Interviewer: A tryptophan sits among charged residues at this site on the target, an RNA polymerase sigma factor.

The target sequence is: MSADNELAERLRAGDATALREAYDRHGAAVLYLAQRVLGNAADAEDVTQVTFVAAWAGRDGFDPQRGTLLAWLLGIARRKAVDRVRAAAREQRATGAAQAQPPAAPAAESPERVVDRLVVADELRRLPEDQRRTLELAFFDDLTHAQIAAVTGLPLGTVKSHLRRGMASLRRRWEVDGATLGSRSAGPSRAL

The starting minibinder is: MINEIIELIHNAKSKEELKGAKEEFQEYLEDLKDNPDFLSPEDAEDFIEFHLEFFEILIERFE

Predicted complex (target, then binder):
């Protein structure tokens, strides 16, 4: 049983210290999602706080068999961020303040794609450090195996071994938990 | 590269479209074989094989 599952069970049991631990562990990922969607730091911080308040209020709706705690939190955050965007648009039409905006960030990424990327990153953190480091360089930084060897100082054969073992570990974990990682179509909203 | 894979998976609305998306990704990877950053053809083949396996795992995960 993962530490995240233990934390989620304590949260469902009404242990308020589990909420603080969830914030400490996952708050940065929730904030990152909100920032990518909203493009406004103050709104992103607000959405982050509202996400954890909503998670506490709806804790009985979390189903660890449908996904990880992080995936669930990101689902809540996605809905809150989208609701914020829609509310801001309505307020702008009502006030005629179309020009009052901060400039939009470069084309905002789809919240679903940001969530999926964060879930993958979280899964990599559960690997042994050498495997995690090499997979992160391959998946997120698009480095070739030779480039990874150069950056890490590891022999090329060692890099290949780490990548192979890391990929095998992900495949094993995701085969066992295949239905639980990433409730992507409707997100965790069905559980709330 | 992960962003492109996730994009292709999310845009596909059927198993047929997922198969087509994987073929499109494979063609993209094959075009990279001539990239001078690869130390050898074997290095390029390892890179391609690795990323195709990654695509399959993500399909199974996010399908």
């Amino acid at each position: 049983m993962s530490a995240d599952n233990e934390l989620a069970e304590r949260l469902r049991a009404g242990d308020a210290t589990a909420l603080r631990e969830a914030y400490d562990r996952h708050g940065a990922a929730v904030l990152y999602l909100a920032q990518r969607v909203l493009g406004n730091a103050a709104d992103a911080e607000d959405v982050t706080q509202v996400t954890f308040v909503a998670a506490w209020a709806g804790r009985d709706g979390f189903d660890p068999q449908r996904g990880t705690l992080l995936a669930w939190l990101l689902g809540i955050a996605r809905r809150k961020a989208v609701d914020r965007v829609r509310a801001a648009a309505r307020e702008q039409r009502a006030t005629g303040a179309a020009q009052a905006q901060p400039p939009a960030a470069p084309a905002a990424e789809s919240p679903e794609r940001v969530v999926d990327r964060l879930v993958v990153a979280d899964e990599l953190r559960r690997l042994p450090e050498d495997q995690r480091r090499t997979l992160e360089l391959a998946f997120f930084d698009d480095l070739t195996h030779a480039q990874i060897a150069a950056v890490t100082g590891l022999p090329l054969g060692t890099v290949k071994s780490h990548l192979r073992r890391g990929m095998a570990s992900l495949r094993r974990r995701w085969e066992v938990d295949g239905a639980t990682l990433g409730s992507r179509s409707a997100g965790p909203s069905r559980a709330l | 590269m992960i962003n492109e894979i996730i994009e292709l998976i999310h845009n596909a609305k059927s198993k047929e479209e997922l198969k087509g998306a994987k073929e499109e990704f494979q063609e993209y990877l094959e075009d990279l074989k001539d990239n001078p950053d690869f130390l050898s053809p074997e290095d390029a083949e390892d890179f391609i094989e690795f990323h195709l396996e990654f695509f399959e795992i993500l399909i199974e995960r996010f399908e």

How do they meet?

Designer: The binder's first helix lies against the target's Asp116, Arg117 and Val120, and its third against Phe139, Met167 and that tryptophan, Trp174. Residues numbered above 100 are always the target's, and the rest the binder's. All structures and outcomes here are predictions, untested by experiment.

Interviewer: Each trial alters the template, the best design so far. In what direction, if any, would H10R+F50Y move binding?

Designer: Upward, by prediction, so this becomes the template. In helix 1, Arg10 turns histidine's hydrogen bond with Asp116 into a salt bridge. In helix 3, Tyr50 leaves phenylalanine's place beside Ala138 and Phe139, meets His145 and hydrogen-bonds to Arg164. Either new polar contact could contribute.

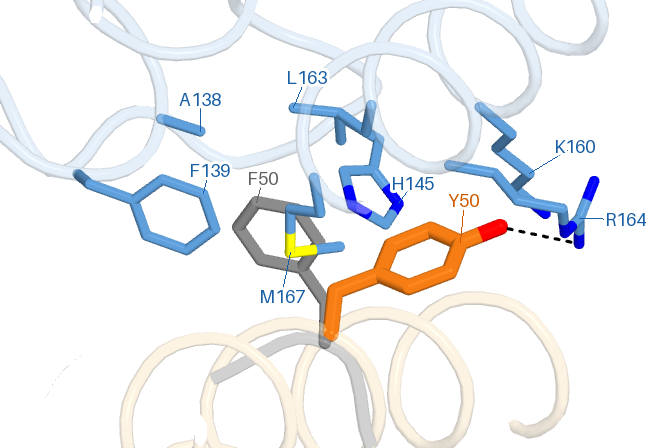
F50Y near Phe139, His145 and Arg164, with the old side chain gray, the new orange and target residues blue. Throughout, dashed lines are the polar contacts of just the one model drawn; the description keeps to bonds found in a majority of the models.

Interviewer: Does I2L+I6F leave binding unchanged?

Designer: No, predicted binding goes down. Leu2 loses isoleucine's contact with Val120 and its backbone hydrogen bond to Phe139, while Phe6 trades Arg117 for Val120. Both remain hydrophobic, so shape probably matters along helix 1.

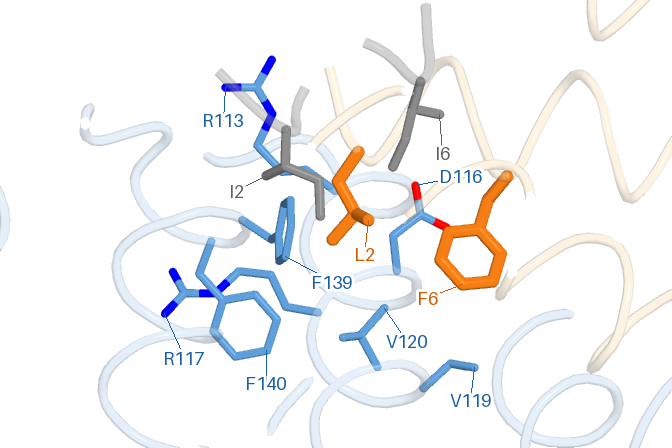
I2L+I6F near Asp116, Arg117, Val120 and Phe140.

Interviewer: What is the net effect of M1R+F62E?

Designer: A net loss in modelled binding. Position 1 loses its backbone hydrogen bond to Asp142, position 62 leaves Asp116 and Val120, and the binder shifts. Glutamate plausibly suits that acidic and nonpolar patch less than phenylalanine does.

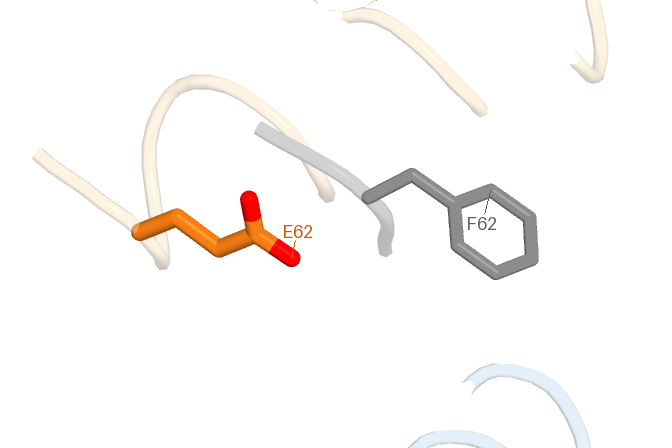
F62E, with the old binder laid onto the new pose.

Interviewer: What consequence does I2M+R10E have?

Designer: Binding is predicted to weaken. Met2 keeps most of isoleucine's contacts but loses Arg117. Glu10 forms a salt bridge with Arg113 instead of Asp116, whose nearby negative charge may now repel it.

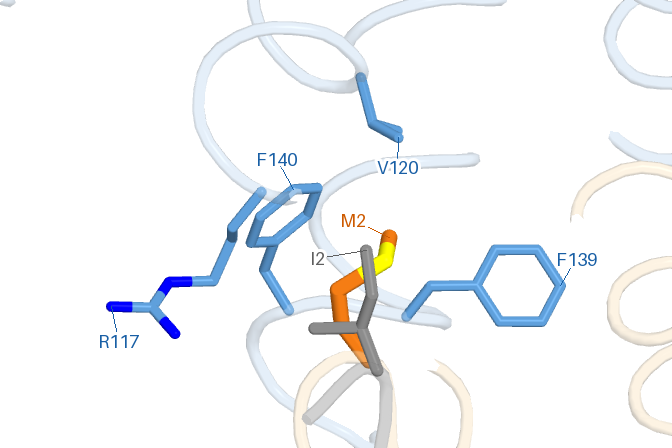
I2M near Arg117, Val120, Phe139 and Phe140.

Interviewer: Which way, if any, would Y50R+F54D move binding?

Designer: Far downward in the prediction, with no reliable placement of the binder. In the template both rings touch Met167, and Phe54 also meets Phe139. Burying charges against that nonpolar surface is probably costly.

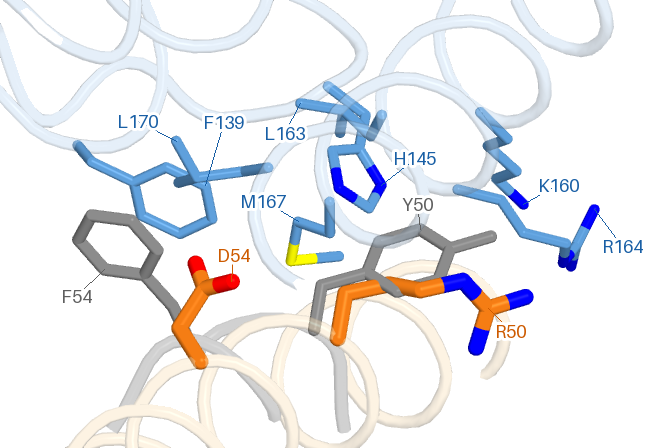
Y50R+F54D laid onto the earlier pose, near Phe139, Leu163 and Met167.

Interviewer: Does I57M+E60L leave binding unchanged?

Designer: No, computed binding goes up, and both mutations join the template. Late in helix 3, flexible Met57 keeps isoleucine's contacts with Met167, Leu170 and Arg171 and also reaches Trp174. Leu60 gives up glutamate's salt bridge to Arg171 and rests against Glu175, while Glu53 takes over that bridge. Fuller nonpolar packing may explain the gain.

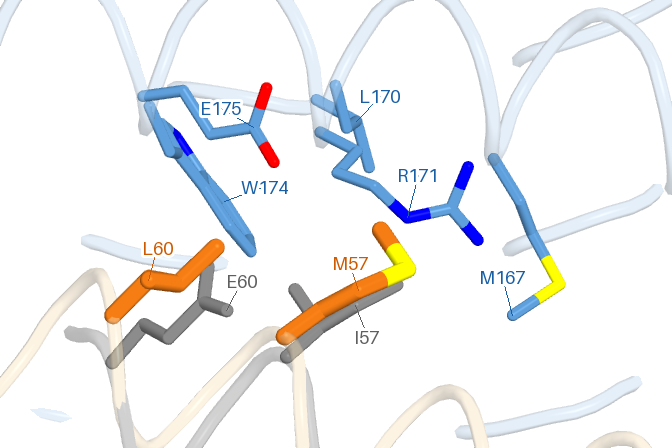
I57M+E60L near Met167, Arg171, Trp174 and Glu175.

Interviewer: What is the net effect of giving this template M57W+F62L?

Designer: A large predicted loss. Bulky Trp57 leaves Met167, Arg171 and Trp174 for Val120 and Glu123, and hydrogen-bonds to Leu170's backbone. The smaller Leu62 keeps Asp116 but no longer reaches Val120. Either change could spoil the fit.

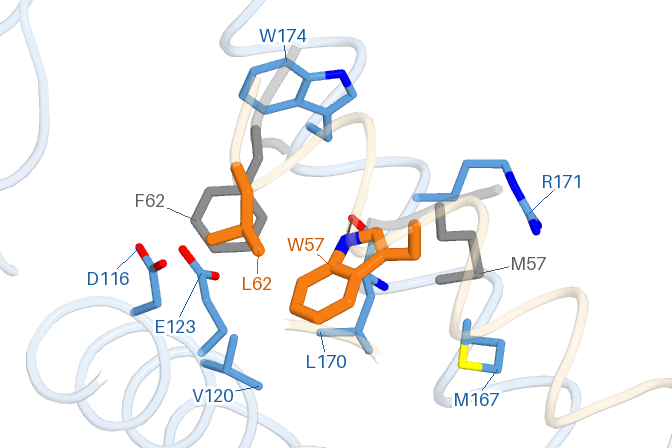
M57W+F62L near Asp116, Val120, Leu170 and Trp174.

Interviewer: What does Y50S+M57W do to binding?

Designer: It stays about the same in the prediction, so the template stands. Ser50 retains only Phe139 among tyrosine's partners. Trp57 sits much as in the previous trial but keeps Met167. This casts suspicion on F62L for that loss, although serine might be offsetting a cost of tryptophan here.

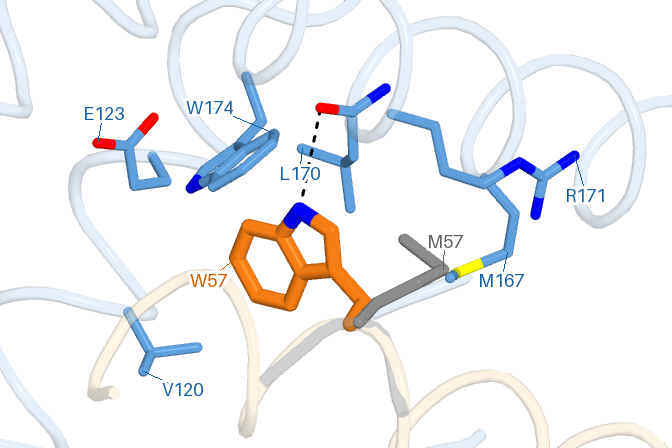
M57W near Val120, Glu123, Met167 and Leu170.

Interviewer: In what direction, if any, would I6W+R61A move binding?

Designer: Sharply downward, by prediction, and no dependable complex emerges. Tryptophan may crowd Ile6's space against Asp116 and Arg117, while alanine cannot supply Arg61's salt bridge to Glu123 or its reach to Trp174.

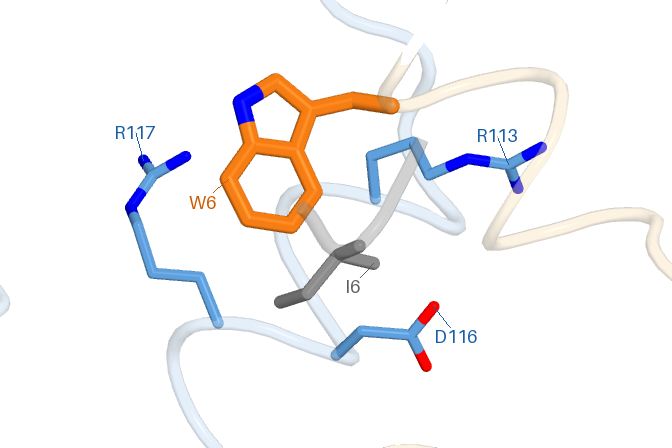
I6W laid onto the earlier pose, near Arg113, Asp116 and Arg117.

Interviewer: Is binding unchanged by R10L+L60R?

Designer: No, it is expected to fall. Leu10 still touches Arg113 but cannot pair with Asp116. Arg60 turns leucine's contact with Glu175 into a salt bridge, which apparently does not compensate.

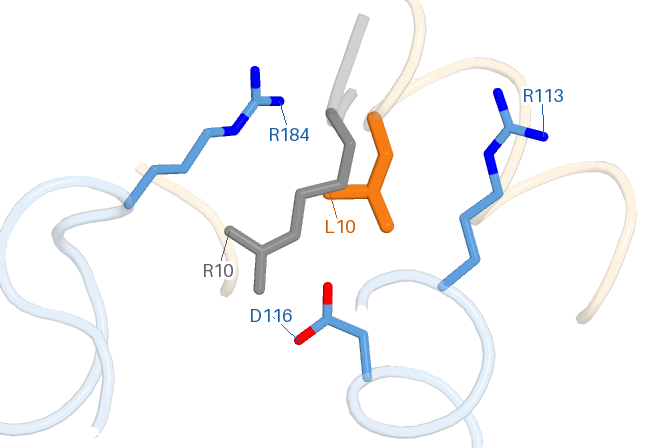
R10L near Arg113 and Asp116.

Interviewer: What is the net effect of I2V+L60P?

Designer: A large computed loss, leaving the binder's position uncertain. Valine shortens a side chain that touches Arg117, Val120 and Phe140. Proline replaces the leucine beside Glu175 and, lacking a backbone amide hydrogen, may distort helix 3.

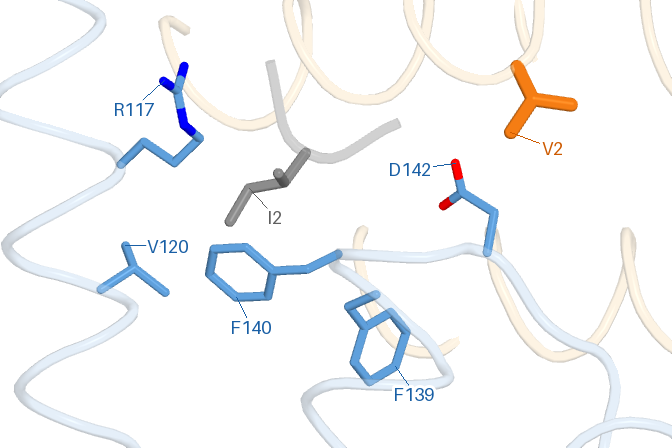
I2V laid onto the earlier pose, near Arg117, Val120 and Phe140.

Interviewer: What consequence does S14F+E63S have?

Designer: Predicted binding becomes weaker. Neither loop position touches the target consistently, before or after, so the contacts don't explain it.

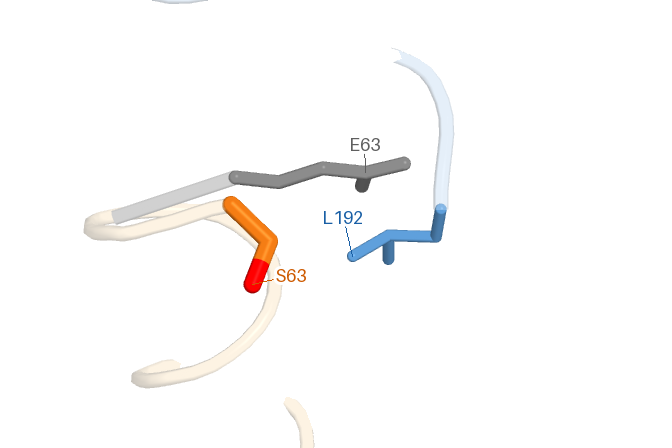
E63S with the target's Leu192.

Interviewer: Which way, if any, would D37M+Y50S move binding?

Designer: Upward, as modelled, and both mutations are carried forward. In a loop, Met37 just grazes Asp142, Thr144 and Gln147, where aspartate makes no lasting contact. Ser50 keeps Phe139 but sheds tyrosine's contacts with Ala138, His145, Leu163 and the Leu143 backbone. The contacts offer no clear reason for the gain, and neither mutation can be credited alone.

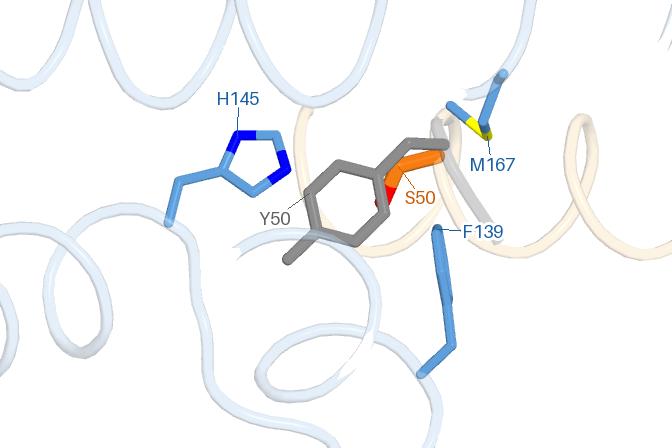
Y50S near Phe139, His145 and Met167, with the old binder laid onto the new pose.

Interviewer: Does Y28W+M57D leave binding unchanged?

Designer: No, predicted binding drops steeply, with no trustworthy arrangement of the pair. Tyr28, in helix 2, has no regular target partner, though tryptophan could disturb the fold. The likelier cause is a short, charged aspartate replacing methionine against Met167, Leu170 and Trp174.

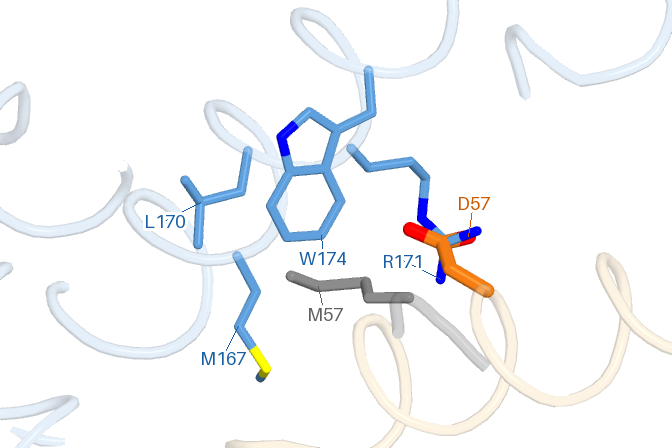
M57D laid onto the earlier pose, near Met167, Leu170, Arg171 and Trp174.

Interviewer: What is the net effect of E45S+H51Q?

Designer: Essentially none is predicted, and the template stays. In helix 3, position 45 makes no lasting target contact either way. Gln51 loses histidine's hydrogen bond to Asp142 but preserves the one to Ala138's backbone and the contact with Phe139, which may suffice.

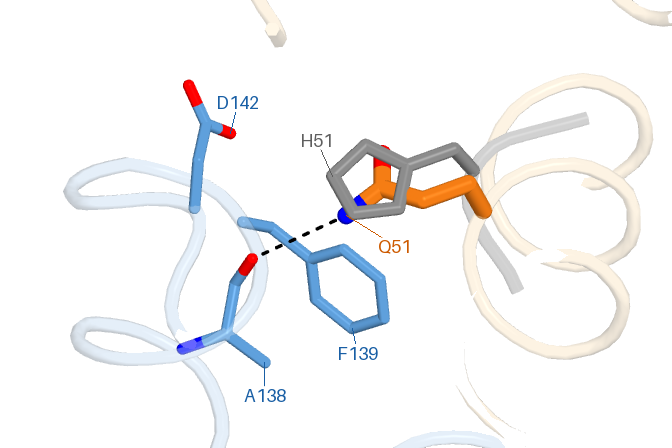
H51Q near Ala138, Phe139 and Asp142.

Interviewer: Which design comes out best overall?

Designer: The one carrying H10R+D37M+F50S+I57M+E60L, predicted to bind far better than the start, with a confidently modelled interface.

Its sequence is: MINEIIELIRNAKSKEELKGAKEEFQEYLEDLKDNPMFLSPEDAEDFIESHLEFFEMLILRFE

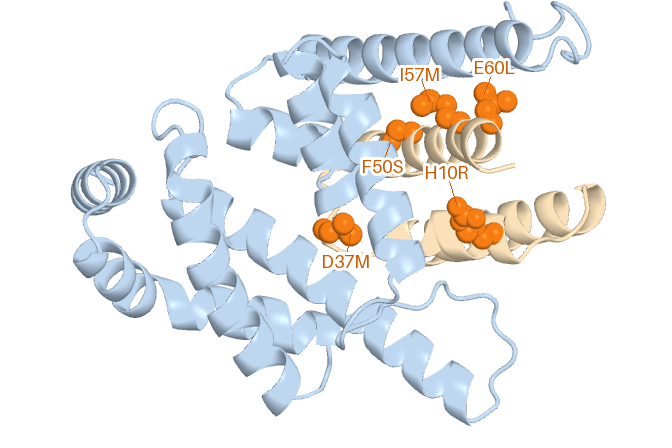
The final complex, with the target pale blue, the binder pale orange and side chains that differ from the start as orange spheres.

Interviewer: What does this target want from a binder?

Designer: The mutations come in pairs, so single-position preferences are inferences. In helix 1, the predictions favor isoleucines at 2 and 6, along the surface formed by Asp116, Val120 and Phe140, and a positive side chain at 10 facing Asp116.

In helix 3, they favor aromatic Phe54 against Phe139 and Met167, flexible, nonpolar Met57 reaching Trp174, leucine at 60 beside Glu175, long Arg61 over Trp174, and Phe62 on Val120. Position 50 can be as small as serine, and 51 accepts histidine or glutamine as a hydrogen-bonding partner.

They disfavor variants with acids at 10, 54, 57 or 62, bulky rings at 6, or proline at 60.